# Fitting an antibody to a Kre9/Knh1-like domain

How does an antibody grip a flexible-looking loop of serine and glycine, where there is little side chain to hold, while also satisfying the charged and greasy residues on the strands beside it? That is the problem at this site on a yeast cell wall synthesis Kre9/Knh1-like N-terminal domain-containing protein from Agaricineae. Nothing here has been measured: the structures and all effects on binding are model predictions.

Target sequence: MRAAVALLAFASSAFAYTVTFPGQNQPWGDSGSNKLTWTKVSTDKQNFTVVLDNQSISGFTPQVLAALVDGASGSTDLNPPNPGWQDGSGYRINLVQDENNLSTIYAQSTQFDIKPSNGSSSTTSKKCDSFFFP

Starting antibody Fv: VH: QVQLQQSAAELARPGASVKMSCKASGYIFTFFNIHWVKQRPGQGLEWIGYIATSGDVPEYNQNFKDKTTLTADKSSSTAYMQLNSLTSEDSAVYYCARKGFFAWFQYWGQGTLVTVSA VL: DIVLTQSPASLAVSLGQRATISCRASESIRGFFQPGLNWFQQTPGQPPKLLIYGEDWRKSGVPARFSGSGSGTDFSLNIHPMEEDDTAMYFCQQHVFFKSTFGGGTKLEIK

Co-folded model of the target and the binder:
Amino acid sequence: MRAAVALLAFASSAFAYTVTFPGQNQPWGDSGSNKLTWTKVSTDKQNFTVVLDNQSISGFTPQVLAALVDGASGSTDLNPPNPGWQDGSGYRINLVQDENNLSTIYAQSTQFDIKPSNGSSSTTSKKCDSFFFP
Amino acid sequence: QVQLQQSAAELARPGASVKMSCKASGYIFTFFNIHWVKQRPGQGLEWIGYIATSGDVPEYNQNFKDKTTLTADKSSSTAYMQLNSLTSEDSAVYYCARKGFFAWFQYWGQGTLVTVSA
Amino acid sequence: DIVLTQSPASLAVSLGQRATISCRASESIRGFFQPGLNWFQQTPGQPPKLLIYGEDWRKSGVPARFSGSGSGTDFSLNIHPMEEDDTAMYFCQQHVFFKSTFGGGTKLEIK
């Protein structure tokens, strides 16, 4: 019971923030702003910092997208980092304590893709580039 | 402290299967992929694939796609690799590894030796 | 697939001198913010140990005598001054999406 109480206290302090978008089968687009949505519980910290990470690219440095986000708002729009959103797989959003504590992760999205916003093939044949849906 | 503890050495016969484990501690298991790497005696390192622990989605090196099955159990913070249809070419040390927050493969298990002999 | 070719395969260096290990990629190594080329040290019976990530970022706790450099397809690991504890195998490595490759390794020892 005492060990279970300590474990439950740690589990309850693991923060109940949950990223609800983006995620697996819920990609971001590669142009303009992208939306982040989440839920929280009353015992969660009031603010967090949003970090974009990719665990499938060994040259990817985690990127701070927004700091001091109000956790009570449930959603925010995020501008692309410099030099913009890059298409690919293996992305995750981390909700972290602050810019100086990126390893203190309150919540993480499921793995997601960033895809072309207008549906054109990114492999680019001239024939494919002019493909158009009415 | 992040630790990856691997299961004990395996002795197996040709044609059999073995399943080894990599138990993670010191971090939230679902926040990082677990990668697997093969090293035959006196040879280099071969990347096998990873398991995306949050979504239970494996990704394989094409050379290992038919040889291996990668899974994870969130409740025990443990990743698994099963090797099928063993041959002498499968005799190797198998490592699990995880990236650091900024660095690549910062954390490694101690390795599981698999020996395939008749 | 990106092939990483290390040279030399074996290198003997006197204590206090410079050791230089090359890694050549069959095509340019691209990262999001830095080249995704990493260097590992491995002593017999031990797992690999990360030394350098992102081509030239030294991992915390790695001595300053280790340094990485290069870009595009040509990368090197420098060890200066060479010390007895540096006797080991060294591997370069990269990972882009579902394709991780290692160099063939360089055995470094005291002359």

Residues are numbered sequentially along each chain, without an antibody numbering scheme. Each step mutates the baseline, the best design so far.

## The rim of the interface

Step 1. What happens with proline in place of heavy-chain Tyr50, arginine in place of heavy-chain Ala52, isoleucine in place of heavy-chain Ser54 and tyrosine in place of light-chain Phe98?

Result: A large predicted loss. No reliable pose emerges. In the baseline, Tyr50 in CDR-H2 hydrogen-bonds to target Ser56, while Ala52 and Ser54 lie near target Arg92 and Phe98 grazes target Ser89. Proline cannot make that hydrogen bond, and a second arginine may repel Arg92.

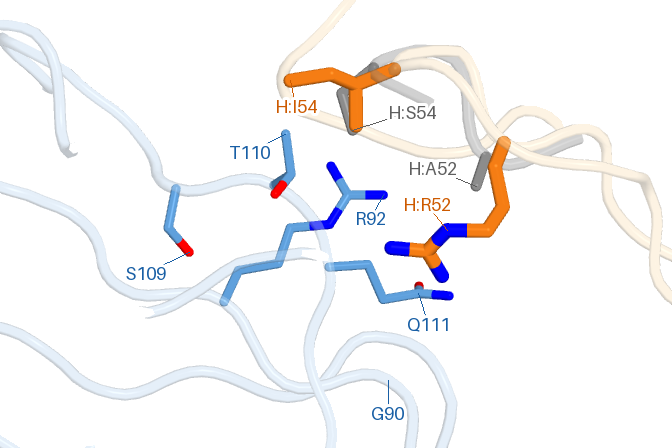
Heavy-chain Arg52 and Ile54 overlaid on the baseline pose near target Arg92 and Gln111, with old side chains gray, new ones orange and target residues blue. Throughout, dashed lines are the polar contacts of just the one model drawn; the text counts only contacts that most of the models share.

Step 2. What about lysine in place of light-chain Gly31 and threonine in place of light-chain Asn38?

Result: The pair ranks far worse, and the model cannot place it confidently. These CDR-L1 positions only skim target Ile57, Ser58 and Gly59, so their contacts explain little. Glycine may permit a turn that lysine resists.

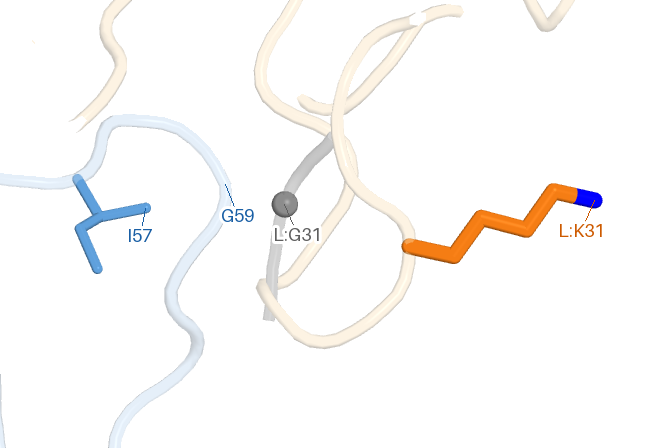
Light-chain Lys31 overlaid on the baseline pose beside target Ile57 and Gly59.

## The heavy-chain aromatics and their surroundings

Step 3. How does the design fare with methionine in place of heavy-chain Phe101 and histidine in place of light-chain Gln94?

Result: It comes out far behind in the prediction, with an uncertain pose. Phe101 in CDR-H3 rests on a hydrophobic patch of target Pro62, Leu102 and Ile105, whereas Gln94 just brushes target Ser58. Flexible methionine may fill the patch less firmly, though histidine could also be responsible.

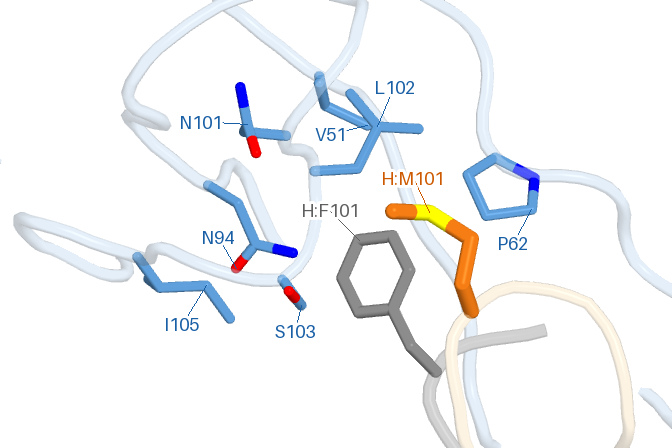
Heavy-chain Met101 near target Pro62, Leu102 and Ile105.

Step 4. What follows from valine in place of both heavy-chain Ser54 and Phe101, tyrosine in place of heavy-chain Phe102 and leucine in place of light-chain Phe97?

Result: The calculation strongly disfavors the set and finds no dependable pose. Phe102 shares target Pro62 and Leu102 with Phe101, while Phe97 in CDR-L3 lies against target Ile57, Gly88 and Ser89. Shrinking two rings and adding a hydroxyl to another plausibly disturbs both patches.

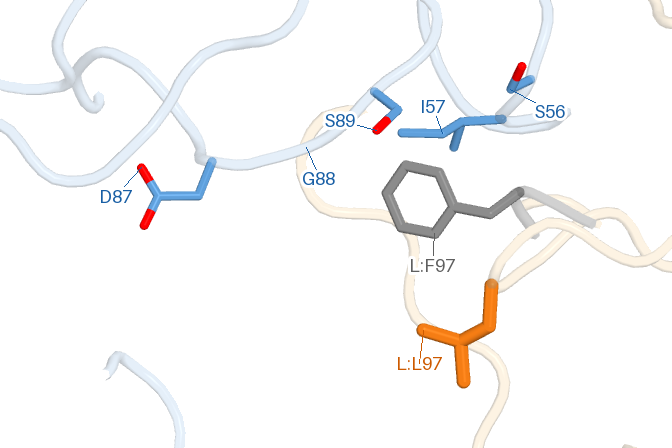
Light-chain Leu97 overlaid on the baseline pose near target Ile57, Gly88 and Ser89.

Step 5. What about tryptophan in place of heavy-chain Phe31 and glutamate in place of heavy-chain Phe102?

Result: The predicted loss is large, and the pose is unresolved. Phe31 in CDR-H1 covers target Ile105, Ala107 and Gln108, and its backbone bonds to target Gln55, Arg92 and Gln108. Tryptophan preserves aromatic character there. Glutamate is the likelier problem, since it puts a charge where a ring met proline and leucine.

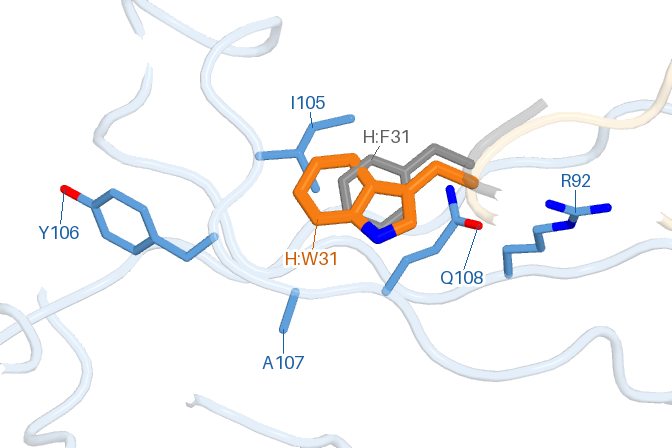
Heavy-chain Trp31 overlaid on the baseline pose by target Ile105, Ala107 and Gln108.

## Along the serine and glycine loop

Step 6. What happens with glutamate in place of heavy-chain Phe102, proline in place of heavy-chain Trp104, glycine in place of light-chain Phe33 and tyrosine in place of light-chain Phe98?

Result: This design ranks worse. The pose moves, and neither Glu102 nor Pro104 keeps a steady contact, although Trp104 had covered target Gln55, Ile57 and Ser58. Gly33 gives up the ring's contacts with target Phe60, Thr61 and Gln63, and CDR-L1 loses backbone bonds to the target loop. Tyr98 reaches target Ser56 and Ile57, apparently too little to offset three missing aromatics.

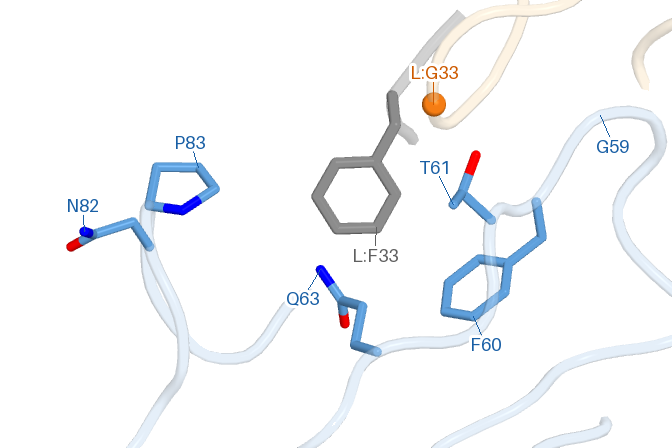
Light-chain Gly33 near target Gly59, Phe60, Thr61 and Gln63.

Step 7. How about leucine in place of light-chain Phe32 and arginine in place of light-chain Phe97?

Result: The pair is heavily disfavored by the calculation, leaving no trustworthy pose. The two phenylalanines flank the target loop, making backbone hydrogen bonds to Gly59 and Ser56 respectively, and Phe32 also leans on target Phe60. Such bonds need no particular side chain, but the rings may help position them.

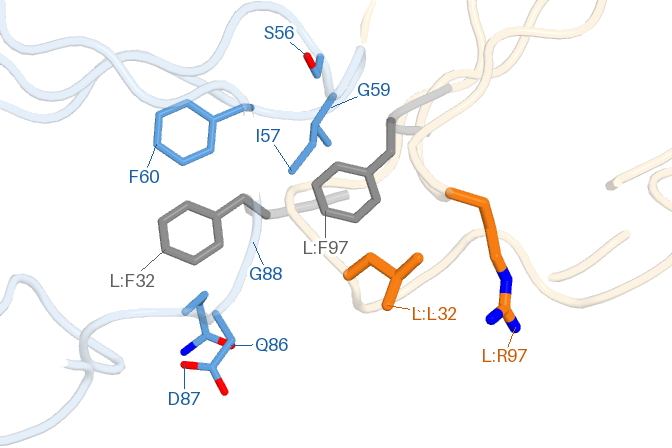
Light-chain Leu32 and Arg97 overlaid on the baseline pose around target Ser56, Ile57, Gly59 and Phe60.

Step 8. What comes of threonine in place of heavy-chain Tyr50 and asparagine in place of heavy-chain Trp104?

Result: The design falls far behind in the prediction and lacks a settled pose. Threonine is probably too short to reach target Ser56 as tyrosine does, and asparagine offers little of tryptophan's broad surface over the loop.

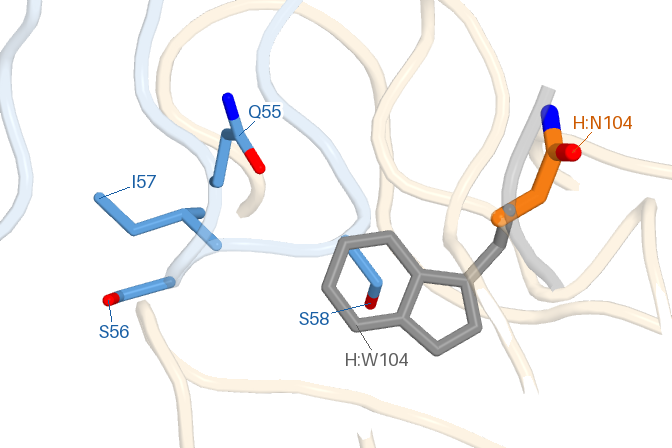
Heavy-chain Asn104 overlaid on the baseline pose beside target Gln55 through Ser58.

Step 9. What about tyrosine in place of heavy-chain Phe31, glutamate in place of heavy-chain Asn33, leucine in place of heavy-chain Ser54 and methionine in place of light-chain His95?

Result: The set ranks much worse, with no convincing pose. Asn33 hydrogen-bonds to target Gln55 and Arg92, and His95 lies on target Ser56 while its backbone bonds to Ser58. Glutamate might suit Arg92, but its side chain cannot donate a hydrogen bond as asparagine's can. Any of the four mutations could be at fault.

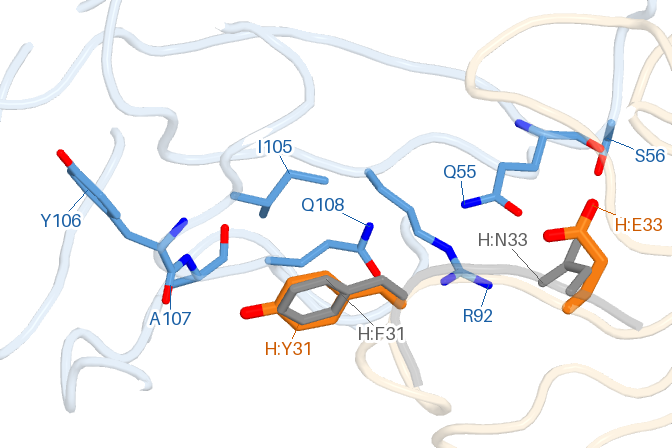
Heavy-chain Tyr31 and Glu33 overlaid on the baseline pose near target Gln55, Arg92 and Ile105.

Step 10. How do tyrosine in place of heavy-chain Ser54 and leucine in place of light-chain Phe97 fare?

Result: They bring a large predicted loss, and the model cannot settle on a pose. Tyrosine may crowd target Arg92, Thr110 and Gln111, which serine only approaches. Branched leucine may fit over target Gly88 and Ser89 less well than a flat ring.

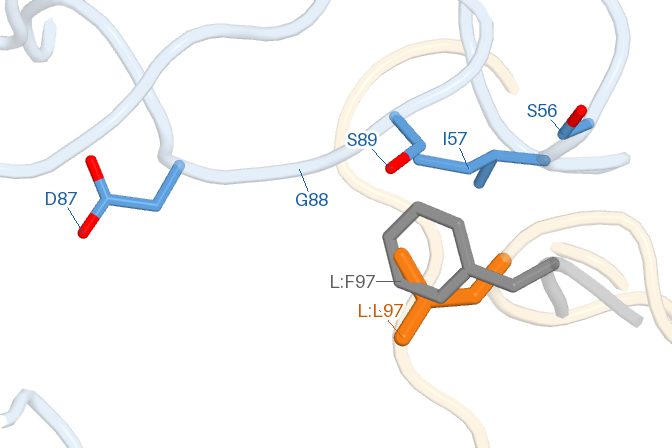
Light-chain Leu97 overlaid on the baseline pose by target Ser56, Ile57 and Gly88.

Step 11. What if glutamine goes in place of light-chain His95, with leucine in place of light-chain Phe97?

Result: The calculation strongly disfavors this pair, whose placement is unclear. Both original residues make backbone bonds to the target loop, at Ser58 and Ser56. Leu97 recurs among the losses, which suggests the ring matters, but it always arrives with another mutation.

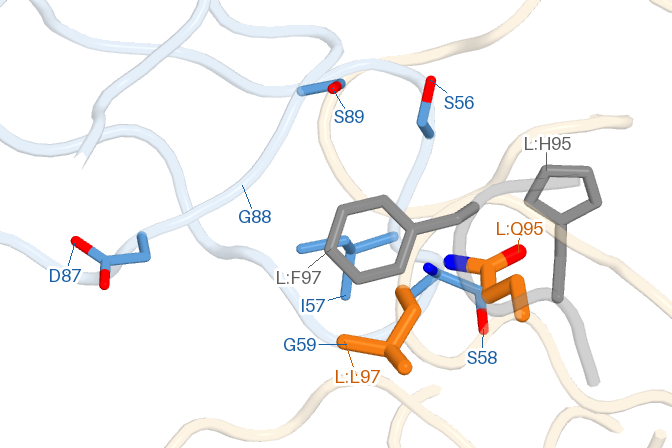
Light-chain Gln95 and Leu97 overlaid on the baseline pose along target Ser56 through Gly59.

## Where the loop meets the strands

Step 12. What happens with aspartate in place of heavy-chain Tyr50, tyrosine in place of heavy-chain Phe101, leucine in place of light-chain Phe33 and isoleucine in place of light-chain Phe97?

Result: The variant ranks far worse and has no reliable pose. Three rings that contact the target loop disappear together, and position 101 brings a hydroxyl toward the greasy patch at target Leu102 and Ile105. Their separate effects cannot be untangled.

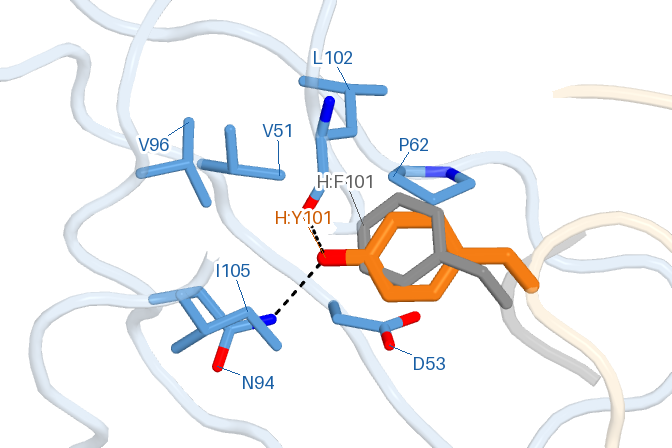
Heavy-chain Tyr101 near target Pro62, Val96, Leu102 and Ile105.

Step 13. What about tryptophan in place of heavy-chain Phe31, threonine in place of heavy-chain Pro58, leucine in place of heavy-chain Phe101 and tyrosine in place of light-chain Phe32?

Result: This set comes out ahead in the prediction, and all four mutations enter the baseline. Trp31 keeps the old ring's contacts with a larger surface, supporting the suspicion about glutamate in step 5. The pose shifts: Leu101 moves to target Val96, and heavy-chain Phe32 takes up target Ile105. Light-chain Tyr32 stays on target Phe60 and Gln86 but loses the Gly59 bond, while position 58 remains out of contact.

Heavy-chain Ser54 gains a hydrogen bond to target Gln111, and Asn33 trades target Arg92 for the backbone of Gln55. Heavy-chain Tyr50 lets go of target Ser56, so that bond appears dispensable. No single mutation can claim the gain.

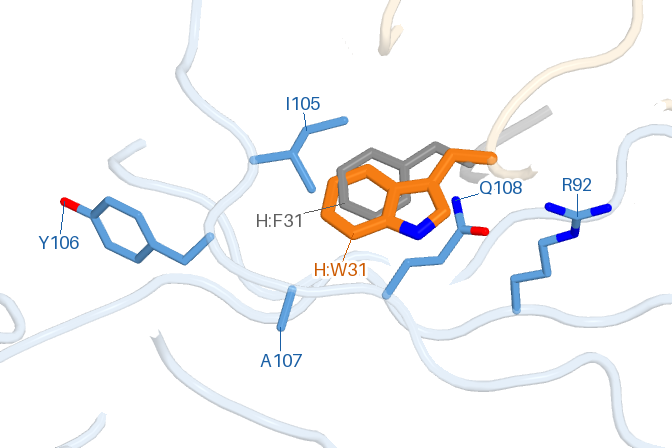
Heavy-chain Trp31 with target Arg92, Ile105, Ala107 and Gln108.

Step 14. How do aspartate in place of heavy-chain Ala52 and tyrosine in place of light-chain Gln34 fare?

Result: The pair is favored by the calculation and is carried forward. Ala52 had no steady partner, but Asp52 forms a salt bridge with target Arg92 and a hydrogen bond to Gln111. Charge complementarity would also fit the loss with arginine here in step 1. Tyr34 rests against target Thr61, replacing a backbone hydrogen bond, and light-chain Phe98 gains contact with target Ser58. Either mutation may contribute.

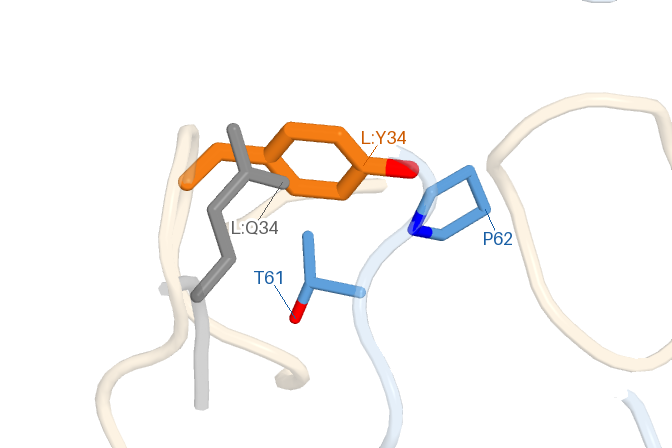
Light-chain Tyr34 beside target Thr61 and Pro62.

## CDR-H3 and the light-chain loops

Step 15. What follows from glutamate in place of heavy-chain Phe102, asparagine in place of light-chain Tyr32, serine in place of light-chain His95 and tyrosine in place of light-chain Phe98?

Result: A large predicted loss. In this baseline, Phe102 contacts target Val51, Pro62, Val64, Glu99 and Asn100. In the shifted pose, Glu102 touches only target Leu102, and heavy-chain Leu101 and Ser54 lose their partners Val96 and Gln111. Asn32, Ser95 and Tyr98 do form hydrogen bonds, to target Tyr91, Ser58 and Ser89 respectively, but these seem a poor trade for hydrophobic burial.

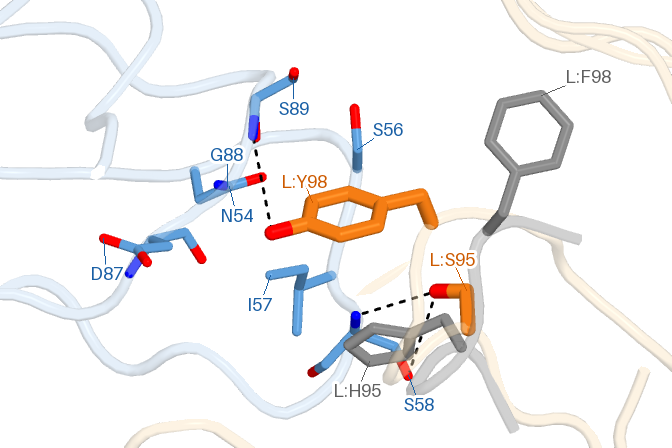
Light-chain Tyr98 and Ser95 near target Ser56, Ser58 and Ser89, with the old binder overlaid on the new pose.

Step 16. What about leucine in place of heavy-chain Ser54 and methionine in place of heavy-chain Leu101?

Result: The pair lands far behind in the prediction, with its pose in doubt. Leucine lacks the hydroxyl that bonds to target Gln111. Methionine may sit less snugly than Leu101 against target Val51, Val96 and Asn101.

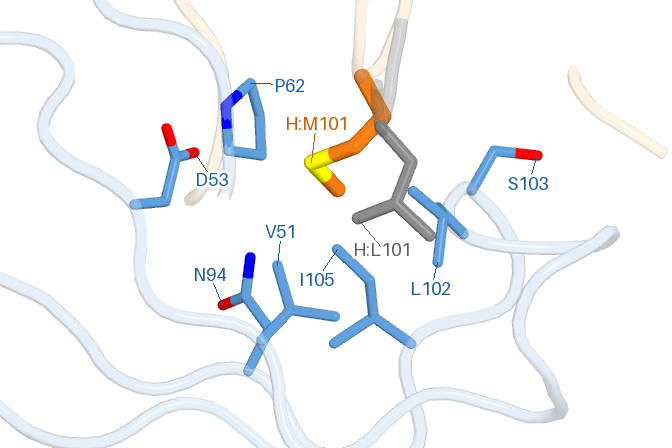
Heavy-chain Met101 near target Val51, Pro62 and Leu102.

Step 17. What happens with phenylalanine in place of light-chain Gly36 and leucine in place of light-chain Val96?

Result: A predicted gain, and both mutations are kept. Gly36 had no steady contact, whereas Phe36 lies over target Gly59, whose exposed backbone suits a flat ring. Leu96 retains valine's backbone bond to Gly59, adds one to target Ser58 and reaches Pro134. As the pose adjusts, heavy-chain Leu101 and Phe102 lose target Val96 and Val64 respectively, a cost the new contacts apparently outweigh.

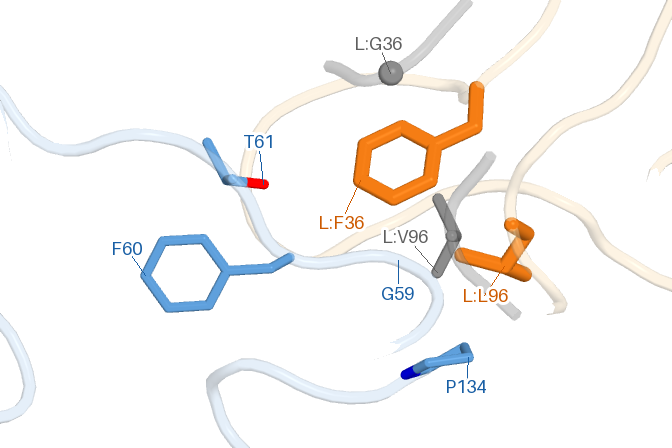
Light-chain Leu96 and Phe36 with target Gly59, Thr61 and Pro134.

## What this target wants

The step 17 design is the best overall. It ranks far better than the start, with a confidently predicted interface.

Final antibody Fv: VH: QVQLQQSAAELARPGASVKMSCKASGYIFTWFNIHWVKQRPGQGLEWIGYIDTSGDVTEYNQNFKDKTTLTADKSSSTAYMQLNSLTSEDSAVYYCARKGLFAWFQYWGQGTLVTVSA VL: DIVLTQSPASLAVSLGQRATISCRASESIRGYFYPFLNWFQQTPGQPPKLLIYGEDWRKSGVPARFSGSGSGTDFSLNIHPMEEDDTAMYFCQQHLFFKSTFGGGTKLEIK

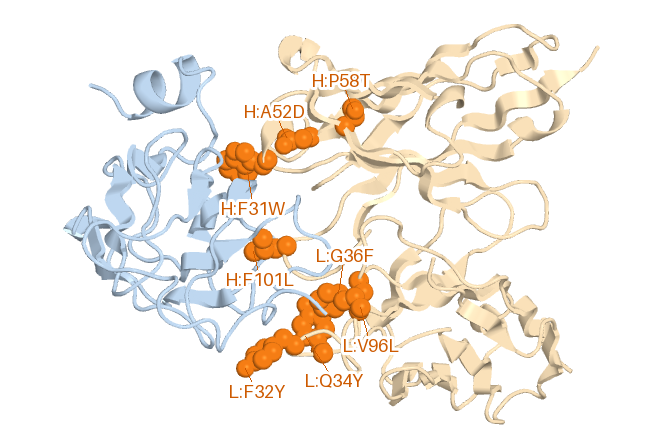
The final complex, with the target pale blue, the antibody pale orange and side chains that differ from the start as orange spheres.

The predictions favor complementary charges at the strands: heavy-chain Asp52 against target Arg92, and heavy-chain Lys99, never mutated, against target Asp53. Small polar residues complete this region, with heavy-chain Asn33 at target Gln55 and Ser54 at Gln111.

On the hydrophobic patches, they favor heavy-chain Trp31 and Phe32 over target Ile105, and Leu101 and Phe102 against target Val51 and Leu102. Along the loop, they favor light-chain aromatics at 33, 34, 36 and 98. The backbone of light-chain 96 through 98 bonds to target Ser58 and Gly59, while Leu96 and Phe97 reach target Pro134.

The calculation disfavors designs with glutamate at heavy-chain 102, arginine at heavy-chain 52, larger residues at heavy-chain 54 or replacements for light-chain His95 and Phe97. Because every step combines mutations, these are patterns to heed rather than isolated effects.